Q: The target is a bacterial VOC family protein: MEFFSTVHFISGHHLDVIIEADNLEAAVQWWQEQLSQEKPVLAWRGFSPKRPVVINTENVAYVDSIERARPETELRHPTPFGTP

The starting nanobody, numbered sequentially, is: QVQLVESGGGSVQAGGSLRLSCAASGSTSSIKRMGWYRQAPGKQRELVAAITSSGKTYYADFVKGRFTISRDNAKNTVYLQMNSLKPEDTAVYYCKAVQILNNPPLQLSRYWGQGTQVTVSS

In silico complex, binder last:
Amino acid sequence: MEFFSTVHFISGHHLDVIIEADNLEAAVQWWQEQLSQEKPVLAWRGFSPKRPVVINTENVAYVDSIERARPETELRHPTPFGTP
Amino acid sequence: QVQLVESGGGSVQAGGSLRLSCAASGSTSSIKRMGWYRQAPGKQRELVAAITSSGKTYYADFVKGRFTISRDNAKNTVYLQMNSLKPEDTAVYYCKAVQILNNPPLQLSRYWGQGTQVTVSS
């Protein structure tokens, strides 16, 4: 399963990413394991195509908004216009 | 809150050994990683070694097997055994602890010790 996550940086910027996990609890534990290591985190952006993104954990303040990215048939891909 | 107290620094001749200790106190149950960093005058602070709560270890390339990080689970203390010391190892050595909350928001808190001087003479 794919999970959305929001990475908040010490700078105040944020980045929305996708990670792979078996369930919500596993997604939370995956982040804890990745953030506990002395190496960058590999995550994904986009769905078609998925693009890799590398996160330097030294700049991370917190991670929140961990939620299941539902299958396309159950999720309307919101492209809400009007948000810059 | 986490407090870190370093000890074991000092002066030694090249080829000698030192053992650094860092004792953590306070809210230590959520510490996920501890490690040693060093800073020589005019240089940026750099990773030396780190150990996670699961026991995984990381070493900088310049360590080349000369240093060993270890943890005493009962004492919330990490050690850096430094062997075959070189003049290039002269620096202030800092202990760092990374705390991560168990539930979202997974907030990281970073704590530093006061530093301990290591001086290696030729």

How does it sit?

A: Every structure and effect here is predicted, with no binding measurements behind it. The binder's CDR3 pairs backbones with the target strand at Ala61 and Val63 and lies against the target helix spanning Val28 to Gln37. CDR1, CDR2 and framework residues gather around target Glu38, in the following loop.

Q: What's the verdict on R33P/N103D?

A: Very unfavourable, with far weaker predicted binding and no reliable pose. Binder Arg33, in CDR1, hydrogen-bonds to the backbone of target Leu35, Ser36 and Gln37 and forms a salt bridge with Glu38. Proline can do neither. Binder Asn103 only grazes target Gln32, so losing arginine is the likelier cause, though untested alone here.

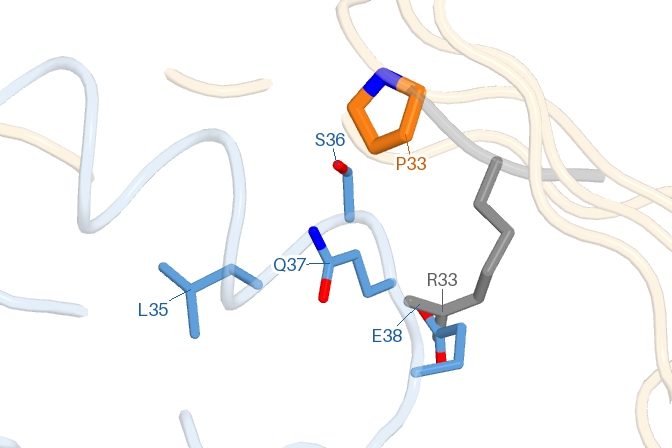
R33P beside target Leu35 to Glu38, with the old side chain gray, the new orange and target residues blue. Dashes in these pictures mark polar contacts in a single prediction; some don't hold up in repeat predictions, and the text doesn't count them.

Q: With P105T, would the binder hold on more firmly?

A: No, less firmly, by prediction. Binder Pro105 skims the target strand. Threonine packs against target Asp64, but CDR3 loses backbone hydrogen bonds to target Gln32 and packing on Val28. Proline's rigidity may support this version of the loop.

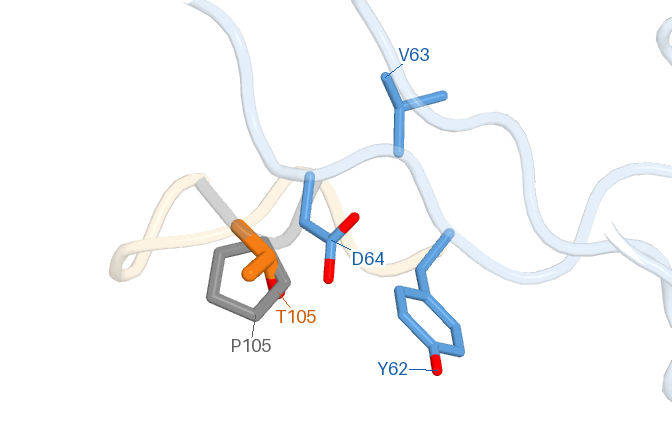
P105T beside target Tyr62, Val63 and Asp64.

Q: How does R33Q affect the thermodynamic favourability of binding?

A: The computed favourability falls. Glutamine keeps hydrogen bonds to the target's Ser36 and Gln37 backbone but, being neutral, loses the Glu38 salt bridge. Binder Lys96 picks up that acid while Tyr37, Leu47 and Tyr58 let go, apparently a poor trade.

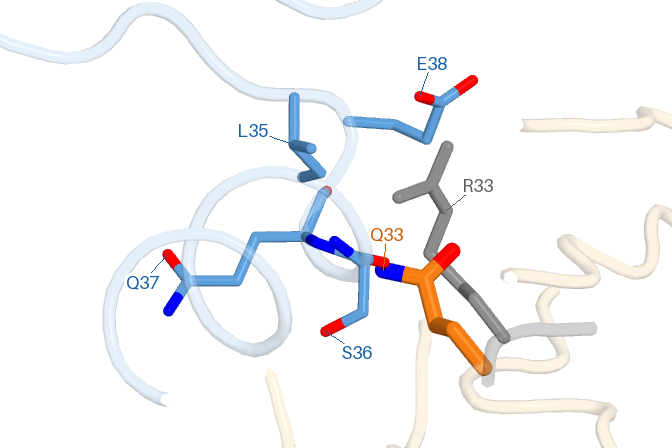
R33Q beside target Leu35 to Glu38.

Q: What's the verdict on K32Q/A50R/L101Y?

A: Predicted binding is far weaker, with no dependable pose. Originally, binder Lys32 touches target Ser36, Ala50 sits against target Glu38, and Leu101's backbone bonds to target Gln32. Arginine may crowd alanine's small space in CDR2, but the mutations can't be separated.

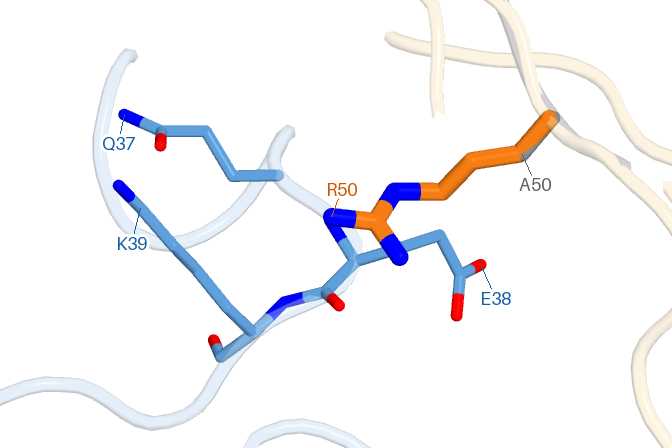
A50R, laid onto the earlier pose, near target Gln37, Glu38 and Lys39.

Q: Would K56N/L101N/P105T give a firmer hold?

A: No, a much looser one is expected, and the pose is uncertain. Binder Lys56 only brushes target Gln37, and Leu101 bonds through its backbone, so contacts explain little. P105T, already unfavourable alone, may contribute.

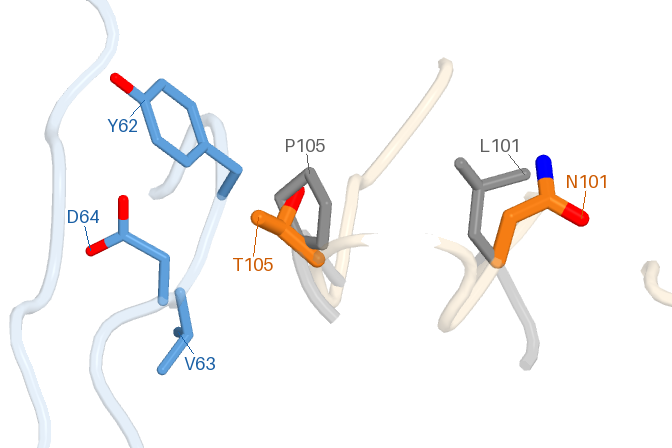
P105T and L101N, with target Tyr62, Val63 and Asp64.

Q: How does favourability respond to Y58F/I100V/L101A?

A: It drops in the model. Without a hydroxyl, binder Phe58 loses the hydrogen bond to target Gln37, though it keeps its packing and reaches Lys39. The smaller binder Val100 retains target Leu35 and trades Ser36 for Gln32, while Ala101 keeps its backbone bond. No single cause is isolated.

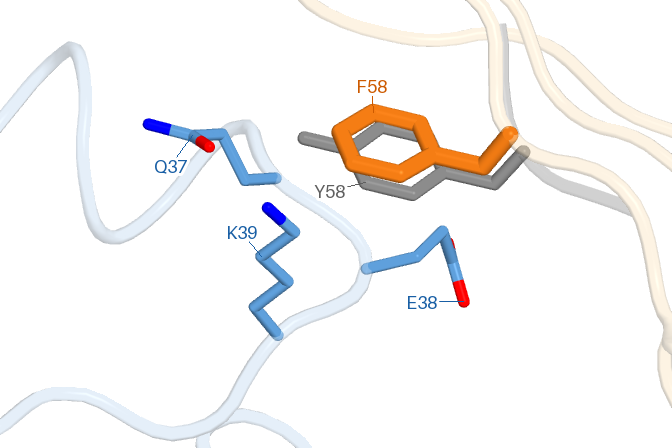
Y58F beside target Gln37, Glu38 and Lys39.

Q: What's the verdict on R33Y/L108F/R110Q?

A: Strongly unfavourable for predicted binding, with no trustworthy pose. Besides Arg33, this candidate replaces binder Leu108, which packs on target Leu35 and pairs with Ala61, and Arg110, which bonds to the target backbone at Thr57 and Val60. Any of these changes could be responsible.

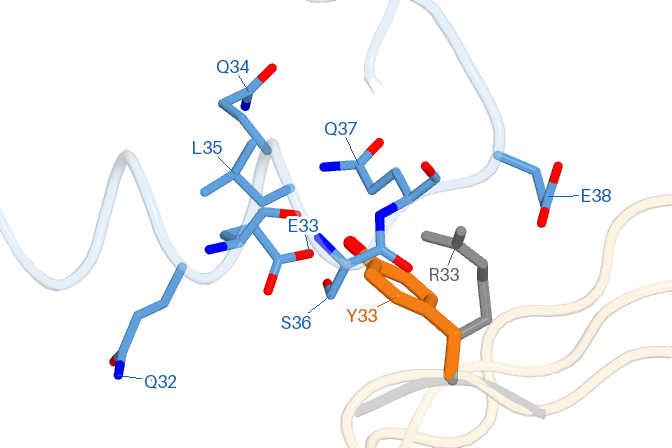
R33Y, laid onto the earlier pose, near target Gln32 to Glu38.

Q: Would the binder grip harder with N102E/L106Q/L108K?

A: No, its modelled grip is far weaker, and no clear pose emerges. Binder Asn102 bonds to target Gln32 through its backbone. Binder Leu106 and Leu108 cover target Val28, Trp31 and Leu35, a greasy surface that probably suits polar replacements poorly.

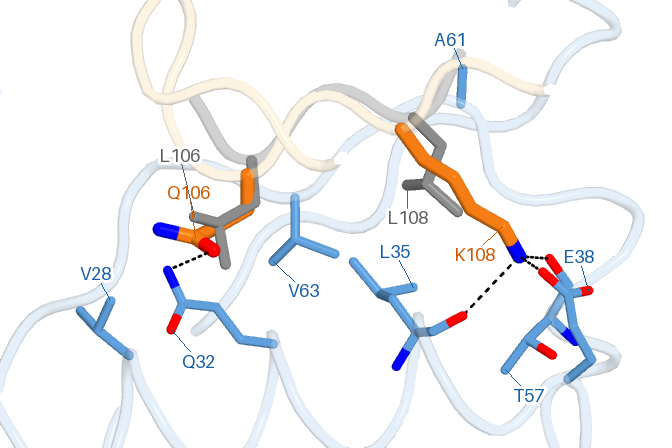
L106Q and L108K, with target Val28, Gln32, Leu35, Ala61 and Val63.

Q: What does R33Y/L101F do to favourability?

A: It falls sharply in the prediction. Binder Tyr33 still lies against target Ser36, Gln37 and Glu38, but without arginine's hydrogen bonds or salt bridge. Binder Phe101 loses the backbone bond to target Gln32, and Tyr37 its bond to target Glu38.

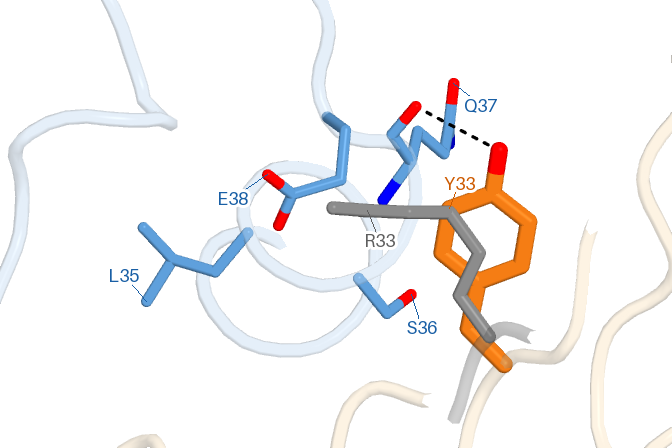
R33Y beside target Leu35 to Glu38.

Q: What's the verdict on L106K?

A: Very unfavourable: computed binding is far weaker, with no settled pose. Binder Leu106 nestles against target Val28, Trp31 and Gln32 while its backbone pairs with Val63. Burying a charge there is probably costly, and this mutation alone is enough.

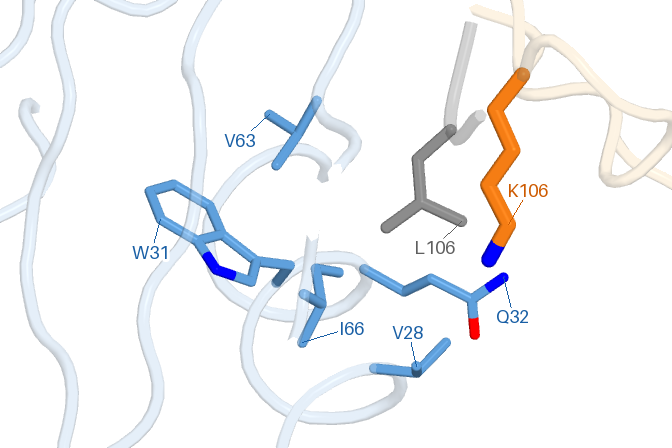
L106K, laid onto the earlier pose, near target Val28, Trp31, Gln32 and Val63.

Q: Would R33K/L101F hold the target more firmly?

A: No, about as firmly as before by prediction, so the starting design remains the running best. Binder Lys33 keeps the salt bridge to target Glu38 and a bond to Gln37's backbone, and Phe101 keeps its backbone bond. This differs from R33Y/L101F only at position 33, suggesting that positive charge matters there.

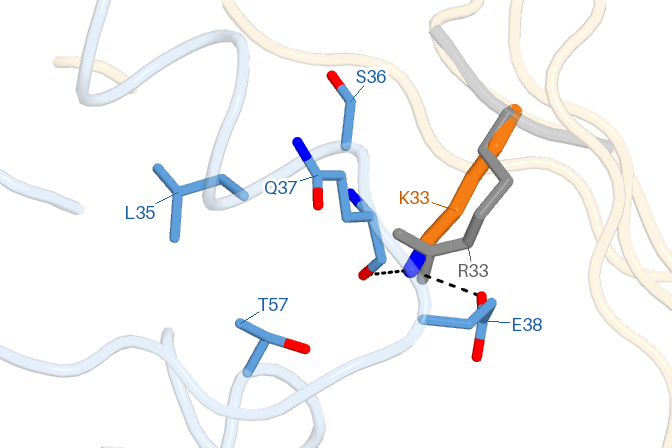
R33K beside target Leu35 to Glu38.

Q: How is favourability affected by Y58D/Q107R?

A: It is predicted to rise, making this the running best. Binder Asp58 gives up tyrosine's contacts with target Gln37 and Glu38 for a salt bridge with Lys39. Binder Arg107 packs on target Tyr62 as glutamine did, while Lys96 and Val98 engage target Glu38. The new charge pairs plausibly help, though neither mutation is tested alone.

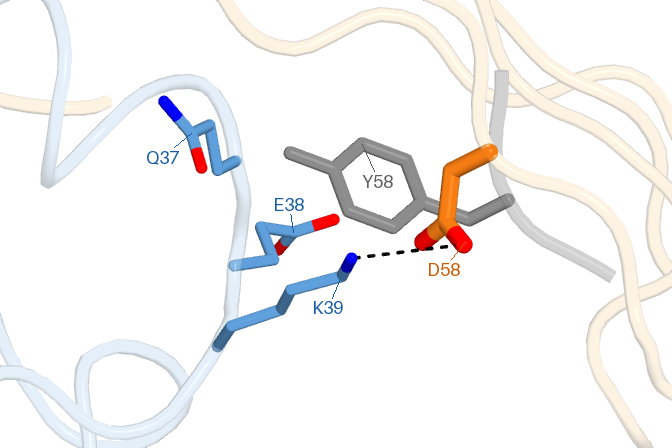
Y58D beside target Gln37, Glu38 and Lys39.

Q: What's the verdict on adding R110M?

A: Much weaker predicted binding, without a convincing pose. In the running best, binder Arg110 pairs with target Glu38 as well as bonding to the Thr57 and Val60 backbone. Methionine offers length but neither charge nor side-chain hydrogen-bond donors.

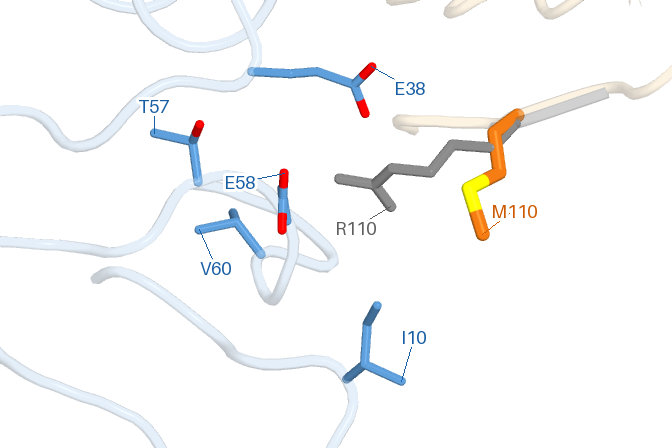
R110M, laid onto the earlier pose, near target Glu38, Thr57 and Val60.

Q: Would N102F tighten the hold?

A: No, the modelled hold loosens. Binder Phe102 reaches target Val28 but loses the backbone bond to Gln32, and binder Lys56 swaps a salt bridge with target Glu33 for contact with Gln37. The added packing apparently doesn't compensate in this loop.

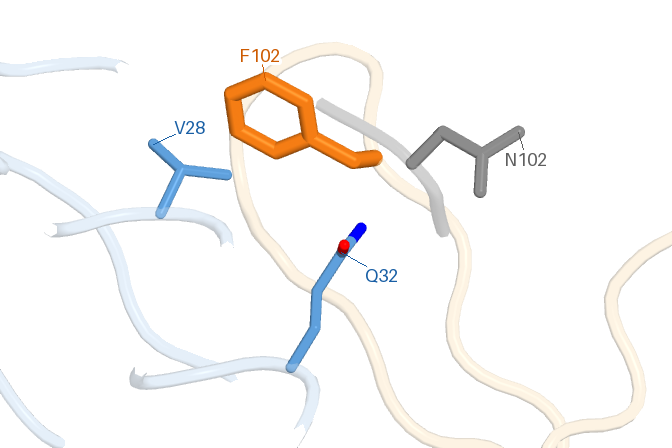
N102F beside target Val28 and Gln32.

Q: How does L108V affect favourability?

A: Computed favourability rises, and this becomes the running best. Binder Val108 keeps the packing on target Leu35 and the backbone pairing with Ala61, and now packs on Ala61 instead of Val60. Valine's compact, beta-branched shape favours strands, which may explain the gain.

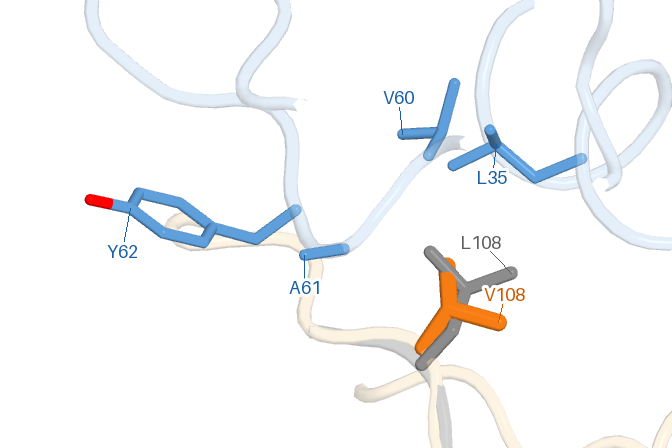
L108V beside target Leu35, Val60, Ala61 and Tyr62.

Q: What's the verdict on N102Y/P104G/P105T?

A: Favourable: predicted binding improves, so these are kept. Binder Tyr102 takes over target Val28 from Pro104, whose glycine replacement makes no lasting contact. Binder Thr105 packs on target Tyr62 and Asp64, and Leu106 gains target Leu35, although Leu101's backbone bond is lost. P105T and an aromatic at 102 each fared worse alone on earlier designs. Perhaps glycine lets the loop accommodate them, but that isn't isolated.

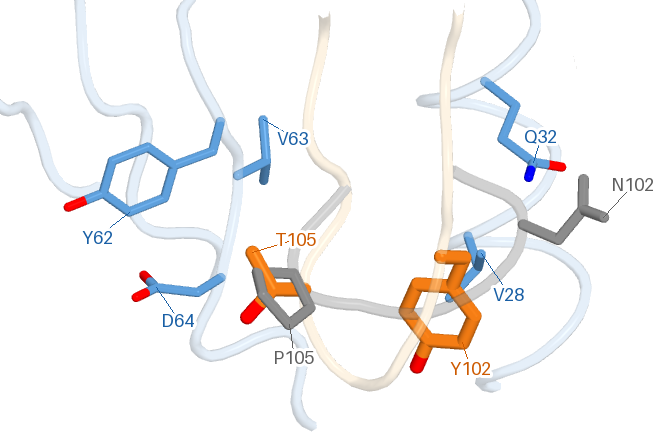
P105T and N102Y, with target Val28, Gln32, Tyr62 and Asp64.

Q: Which design is best overall?

A: The one carrying Y58D/N102Y/P104G/P105T/Q107R/L108V, with a confidently modelled interface and far better predicted binding than the start. Its sequence is: QVQLVESGGGSVQAGGSLRLSCAASGSTSSIKRMGWYRQAPGKQRELVAAITSSGKTDYADFVKGRFTISRDNAKNTVYLQMNSLKPEDTAVYYCKAVQILYNGTLRVSRYWGQGTQVTVSS

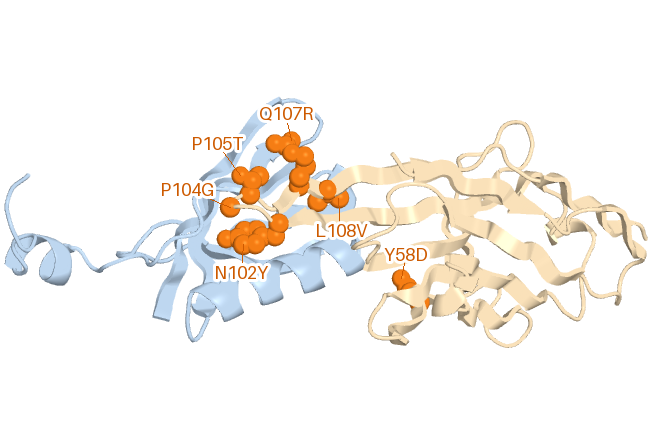
The final complex, target pale blue and binder pale orange, with side chains differing from the start as orange spheres.

Q: What does this target want from a binder?

A: The predictions favour a CDR3 that pairs with the target strand and covers the helix with nonpolar side chains: leucine at binder position 106 and compact valine at 108, alongside Ile100. Around target Glu38 they favour positive residues that donate hydrogen bonds, namely arginine or lysine at binder position 33 and arginine at 110, with Lys96 nearby. Binder Asp58 complements target Lys39, with support only alongside Arg107.

They disfavour lysine at binder position 106, neutral replacements at 33 or 110, and the lone changes tried at 102 and 105. Tyr102, Gly104 and Thr105 are favoured as a set.